# Shaping a minibinder's interface with a surface-adhesin protein E-like domain

The target is a surface-adhesin protein E-like domain-containing protein from Betaproteobacteria.

Target sequence: MLGLIAVLWLLFASPAYAEQWLQWAQDSDSSSWIDTDSVIERRNHVYYRYQWRYLKTQTSPDGDYDKRQTSAAVDCGAKRSASLKHQLWLQDKPVAELAGHDFITQNLAGTVHAVACLIAEQKKRGTALQLCQYQADINHPICGNTALIQH

Starting binder sequence: NQQLPLSILQQLLQVALASGPGNPEPLKEMAKKLLEEHPSPEVAETVQLFFKYFFGIDDDADDEFFESLRRLRRQ

Predicted structure:
């Protein structure tokens, strides 16, 4: 009895806030990951965080690091992205926090910004489907997005 | 629910990483296999959104593959 509770606790006690990191890029000595749980849309902007993880320690004026996390924003319609800040880590210890840059126009294809836009769209459509499940009538207006998923 | 679309997105990203950013053809083959295994409007939508955002290919592309995606999404 007690052992089953402890095992279940361990299965659900991996993080109280579950980060779901998705790899979107890789080269010979680094990889990049987006936190899918962090993707949120406010007005016309999608906010998210992503990391570059390096096999070899990188050198910079702000200190050595093996991981760089960026808090970012993208306007998916206008194809503009911004970075709000960067955080440098070495062996999971904070090294520095750096200022980002304001919105710039760029082609989003093949970038983390495109992945963020996709995830935001999927979450938006999934929320409409969930709300529709509580309606007795599939033709209820809230289920219109479910019908549009079929287009 | 959201776990299935995320798993599909991970698989599409793995193929895109292996193929390089300018070549969508290997991804079309992977997508066909995914749709054979999971023939649902939700999977077809995930595939279509991936091509739209990651490759910049609009939903109205004149292509047999994208036409089949539109048909499956209408089910």
């Amino acid at each position: 009895m007690l052992g089953l509770i402890a095992v279940l606790w361990l299965l659900f006690a991996s993080p109280a806030y579950a980060e779901q990191w998705l790899q979107w890029a890789q080269d010979s000595d680094s990889s990049s990951w987006i936190d899918t749980d962090s993707v949120i849309e406010r007005r016309n902007h999608v906010y998210y965080r992503y990391q570059w993880r390096y096999l070899k320690t990188q050198t910079s004026p702000d200190g050595d690091y093996d991981k760089r996390q960026t808090s970012a924003a993208v306007d998916c319609g206008a194809k503009r992205s911004a970075s709000l800040k960067h955080q440098l880590w070495l062996q999971d210890k904070p090294v520095a926090e750096l200022a980002g840059h304001d919105f710039i126009t760029q082609n989003l294809a093949g970038t983390v910004h495109a992945v963020a836009c996709l995830i935001a769209e999927q979450k938006k459509r999934g929320t409409a489907l969930q709300l529709c499940q509580y309606q007795a009538d599939i033709n209820h207006p809230i289920c219109g997005n479910t019908a549009l998923i079929q287009h | 629910n959201q776990q299935l679309p995320l798993s599909i997105l991970q698989q599409l990203l793995q193929v895109a990483l292996a193929s390089g950013p300018g070549n969508p053809e290997p991804l079309k083959e992977m997508a066909k296999k995914l749709l054979e295994e999971h023939p649902s409007p939700e999977v077809a939508e995930t595939v279509q959104l991936f091509f739209k955002y990651f490759f910049g290919i609009d939903d109205d592309a004149d292509d047999e593959f994208f036409e089949s995606l539109r048909r499956l999404r209408r089910q």

Every structure and every change in binding described here comes from computation, not from experiment.

## The binder's first helix and the margins of the site

What follows from the binder edits G56→F and Q75→N? Both residues sit in loops: G56 grazes target A109, and Q75 makes a backbone hydrogen bond to target Q150. The candidate is predicted to bind worse than the start and cannot be placed reliably on the target. The loop may need glycine's flexibility, though either edit could be responsible.

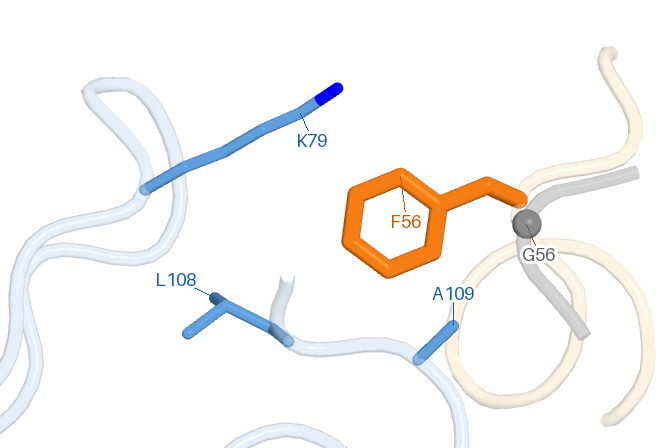
The G56→F edit near target K79, L108 and A109, with the old side chain gray, the new one orange and target residues blue. Dashes in these pictures mark polar contacts in a single prediction; the discussion ignores those that don't recur across predictions.

How do L9→N and E45→K fare? In the binder's first helix, L9 rests against target L22, L118 and I119, while E45, in the third, forms a salt bridge with target R125. Predicted affinity decreases. The new contacts are uncertain, but an amide is a poor match for greasy neighbours, and lysine would put a positive charge beside another.

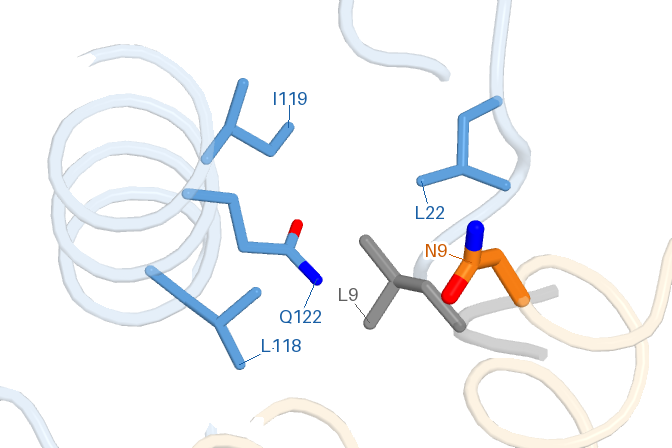
L9→N among target L22, L118, I119 and Q122.

What if Q10→W and R74→Y add aromatic rings? Binder Q10 lies against target L22, and R74, in the fourth helix, brushes target Q150. This candidate is inferior by the score. With no dependable pose, the contacts cannot explain why.

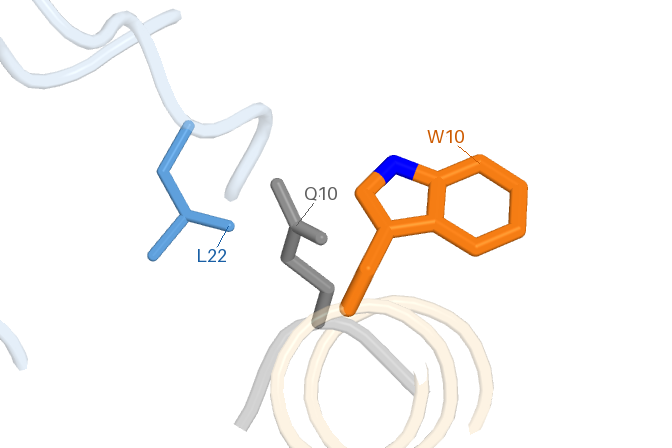
Q10→W beside target L22.

What do L13→D and E45→R do? Binder L13, in the first helix, covers target L22 and W24, and E45 pairs with target R125. The design is predicted to bind worse, and its placement is unresolved. Burying a carboxylate and setting arginine against arginine are both plausible costs.

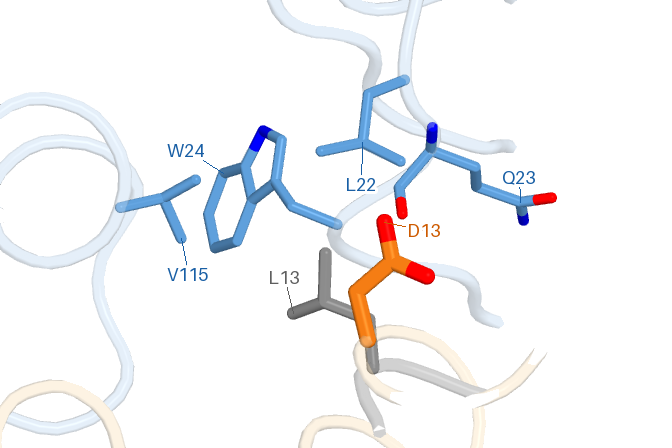
L13→D with target L22, Q23, W24 and V115.

## The binder's third helix along the target helix

How does the third helix respond to E42→K and F54→D? Binder E42 only skims target L129, whereas F54 contacts target G110 and V115 and shares a backbone hydrogen bond with G110. Predicted affinity decreases sharply, and no trustworthy pose emerges. Trading a nonpolar ring for a charge seems the likelier cause, although the edits are not tested separately.

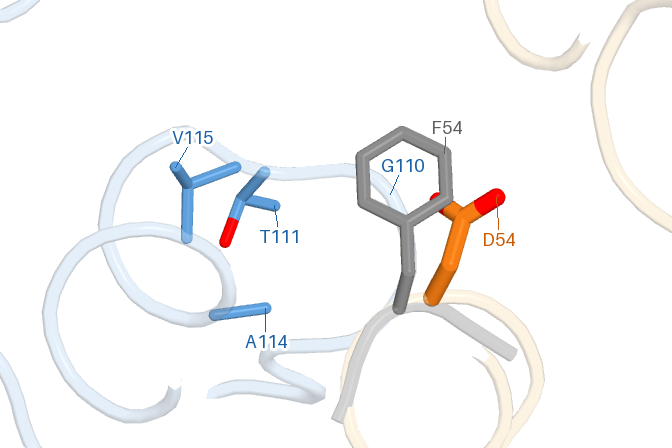
F54→D near target G110, T111, A114 and V115.

What comes of L49→M with Y53→V? Both face a target helix, binder L49 touching its L118, E121 and R125, and Y53 its A114, C117 and L118. By the score, the candidate is inferior to the start. Its geometry is uncertain, but valine may be too short to cover what tyrosine covers, and it is less comfortable in a helix.

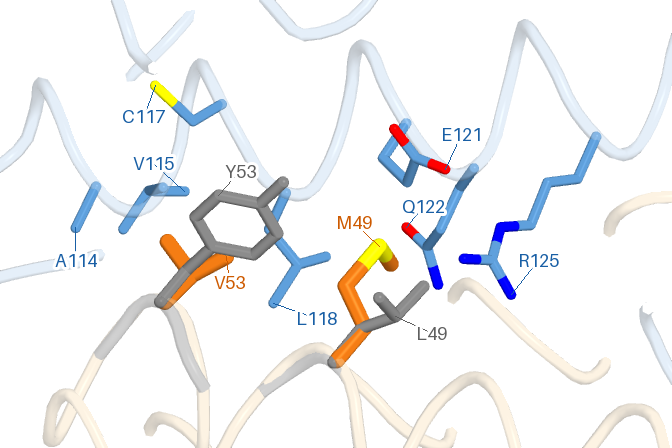
Y53→V and L49→M along target A114, C117, L118, E121 and R125.

And if Y53→V is paired with L49→D, replacing the same neighbours of target L118? The candidate is predicted to bind far worse than the start, again without a clear pose. It differs from the previous candidate only at binder position 49, so aspartate appears less suitable there than methionine, probably because a charge is costly beside the target's leucine.

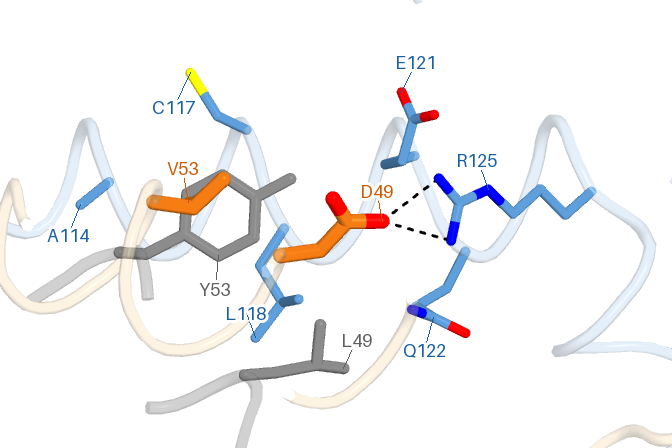
Y53→V and L49→D along target A114, C117, L118, E121 and R125.

## The target's W24 strand and the neighbouring helix

What happens with L13→I and L17→D in the binder's first helix? L13 meets target L22 and W24, and L17 meets W24 and A25 on the same target strand. Predicted affinity decreases, and the new contacts cannot be read with confidence. Isoleucine's branching or aspartate's charge could disturb the fit.

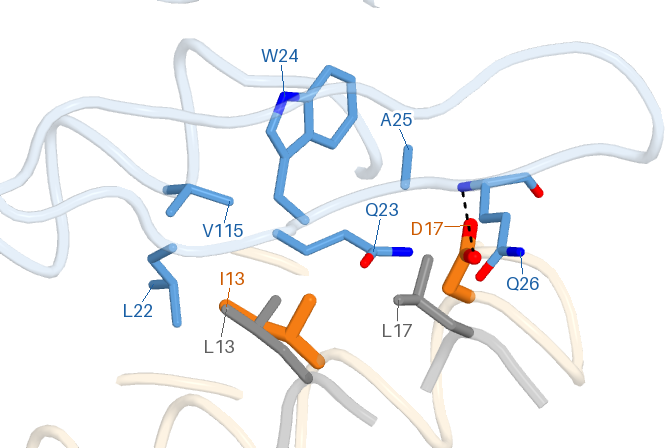
L13→I and L17→D beside target L22 through Q26 and V115.

Where do E45→D and Y53→R lead? Binder E45 bridges to target R125, and Y53 lies across target A114, C117 and L118. The candidate is inferior by the score, so the start remains the best design so far. No pose is well supported, but a flexible, charged arginine may be a poor substitute for a ring on this nonpolar patch.

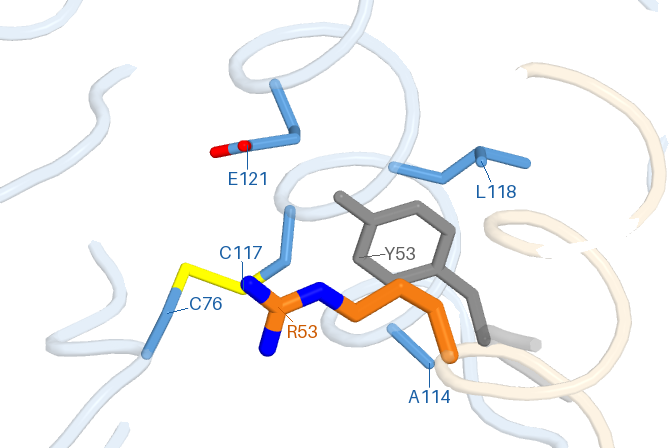
Y53→R near target C76, A114, C117, L118 and E121.

What if E45→D accompanies L17→N? Binder E45 both leans on and pairs with target R125, while L17 touches target W24 and A25. This candidate is predicted to bind better, and both edits carry forward. In a shifted pose, N17 hydrogen-bonds to the backbone of target W24, D45 keeps the salt bridge, and binder R73 comes near the like-charged target R125. A neutral amide may suit the strand's exposed backbone, though neither edit is isolated.

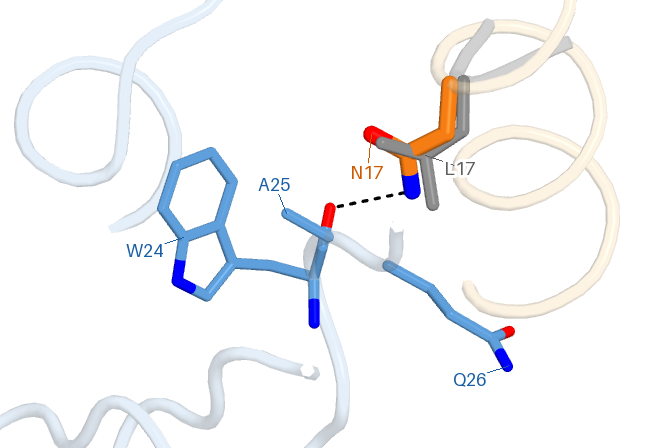
L17→N beside target W24, A25 and Q26.

How do L6→Y and L13→F change matters? In the first helix, binder L6 scarcely reaches target L22, and L13 contacts target L22 and W24. Predicted affinity increases greatly, making this the best design so far. The binder shifts: Y6 settles against target Q20, T36 and I119, and F13 spans target W24 and V115. Binder N17 adds a hydrogen bond to the backbone of target Q26 and F54 reaches target W24, while T46 loses its hydrogen bond to target Q122. Together, the rings probably fill space that the leucines leave open.

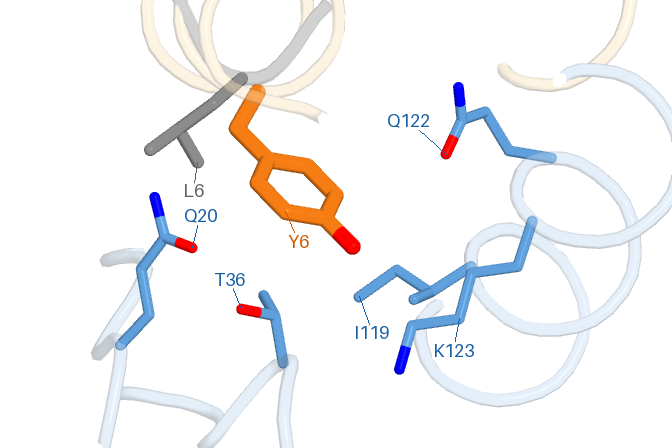
L6→Y among target Q20, T36, I119, Q122 and K123.

## Around target L118

What is the effect of F50→L and Y53→R? In the third helix, binder F50 presses on target L118, and Y53 now covers target C117, L118 and E121. The candidate is far inferior by the score to the best design so far. Its placement is unreliable, but removing both rings plausibly strips nonpolar cover from the target helix.

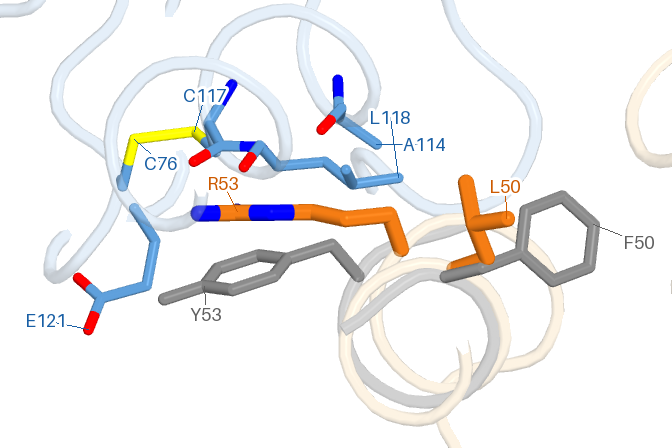
Y53→R and F50→L near target C76, A114, C117, L118 and E121.

How about L35→Y with F50→I? Binder L35, in the second helix, has no lasting contact with the target, while F50 meets target L118. Predicted affinity decreases steeply. I50 still touches that leucine and Y35 stays off the interface, but the pose moves. Binder P5, Y6 and L9 lose target Q122, I119 and L118 respectively, although binder F13 and T46 gain contacts. Either edit may alter how the binder's helices fit together.

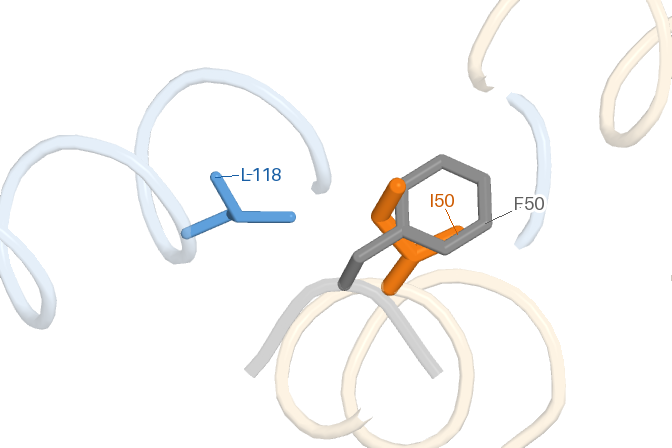
F50→I against target L118.

## The start of the binder's first helix and the target's R125 edge

What do Y6→R and R73→V bring? Binder Y6 nestles among target Q20, T36 and I119, and R73, in the fourth helix, sits near target R125. The candidate is predicted to bind worse. R6 hydrogen-bonds to target T36 and the W21 backbone and touches target L22, while V73 makes no persistent contact. As the pose shifts, binder P5, Q48 and L49 lose target Q122, R125 and L118 respectively. The new hydrogen bonds and relief from like charges apparently do not repay these losses.

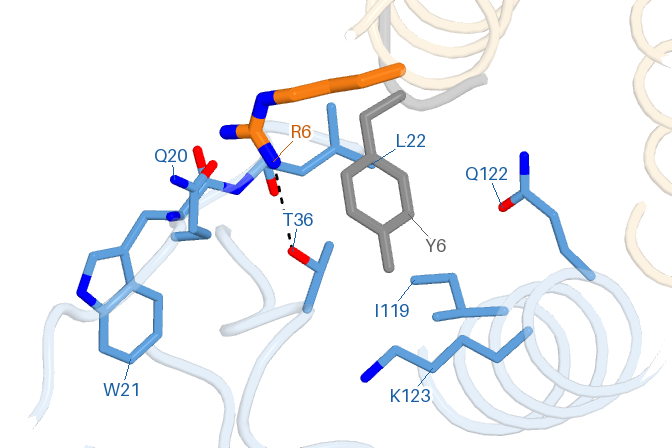
Y6→R among target Q20, W21, L22, T36 and I119.

What results from Q10→A and L72→F? Binder Q10 rests on target L22, and L72, in the fourth helix, has no regular target partner. Predicted affinity is about unchanged, and neither edit is kept. A10 only brushes the target leucine and F72 remains unengaged, which suggests that the glutamine's contact contributes little.

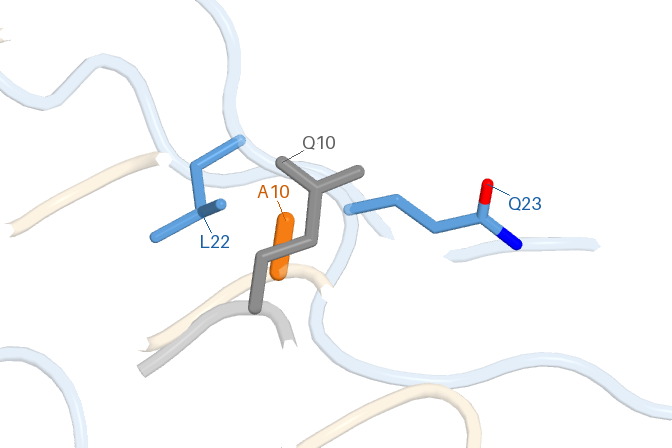
Q10→A beside target L22 and Q23.

How does the design take D45→E and F55→M, both in the third helix? Binder D45 forms a salt bridge with target R125, and F55 has no stable target contact. The candidate is superior by the score and becomes the best design so far. E45 keeps the bridge and also lies against the arginine, while M55 stays out of steady contact. Glutamate's longer reach may help, but so might an effect of methionine within the binder.

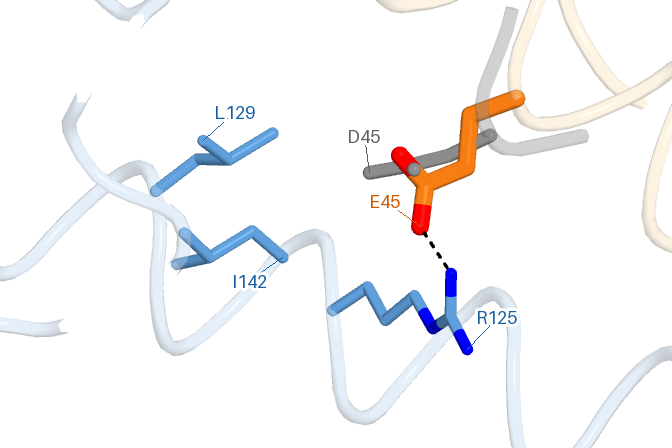
D45→E near target R125, L129 and I142.

What about Y6→Q with L49→D? Binder Y6 contacts target Q20, T36 and I119, and L49 fits among target L118, E121, Q122 and R125. Predicted affinity decreases. Q6 touches and hydrogen-bonds to target Q20 but misses T36 and I119. D49 keeps target L118 and gains a salt bridge with R125, and binder K52 and R73 no longer crowd that arginine, but binder P5 loses target Q122. Lost packing seems to outweigh the improved charge pairing.

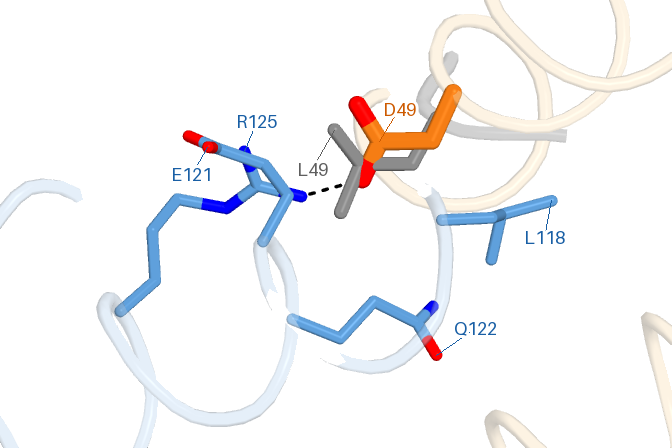
L49→D among target L118, E121, Q122 and R125.

What changes with L9→V and R73→S? Binder L9 touches target L118, while R73 lies near target R125 and makes a backbone hydrogen bond to target N145. The candidate is predicted to bind about as well, and the edits are not carried forward. The pose moves, however: V9 meets target Q133 and Y134, S73 has no steady partner, and binder Q3 and L4 reach target I149, L129 and A147. Binder Y6 leaves target Q20 and T36, and P5 leaves target Q122. Gains may offset losses, so this says little about valine in leucine's original place.

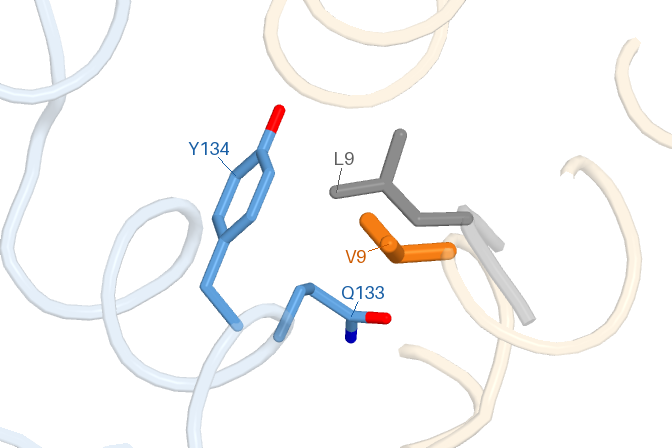
L9→V with target Q133 and Y134.

## The whole interface

The best design overall is the candidate made with D45→E and F55→M. It is predicted to bind far better than the start, with a confidently modelled interface. Its net edits are L6→Y, L13→F, L17→N and F55→M, since position 45 returns to glutamate.

Final binder sequence: NQQLPYSILQQLFQVANASGPGNPEPLKEMAKKLLEEHPSPEVAETVQLFFKYFMGIDDDADDEFFESLRRLRRQ

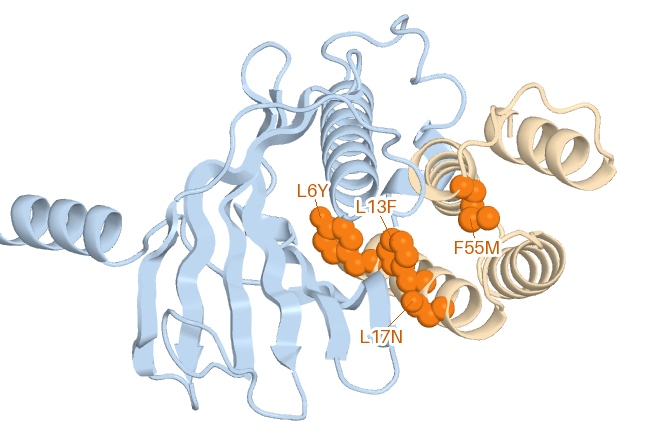
The final complex, with the target pale blue, the binder pale orange and side chains that differ from the start as orange spheres.

The predictions favor a binder whose first and third helices cover the nonpolar surface between target W24 and L118. On the first helix, they favor aromatic rings at positions 6 and 13 as a pair, with Y6 against target Q20, T36 and I119 and F13 against target W24 and V115. A nonpolar residue at binder position 9 and a neutral amide at 17, hydrogen-bonded to the target strand's backbone, complete that face.

On the third helix, they favor leucine at 49 and rings at 50 and 53 around target L118, with F54 reaching target W24, G110 and V115. Binder position 45 is best kept acidic to pair with target R125, and the top design uses glutamate.

The predictions argue against aspartate at binder positions 13, 17, 49 and 54, a positive charge at 45, asparagine at 9, and giving up the rings at 6, 50 or 53. These edits all come with a partner, so the warnings are inferences. Overall, the modelled interface favors polar bonds that accompany close nonpolar packing over those gained at its expense.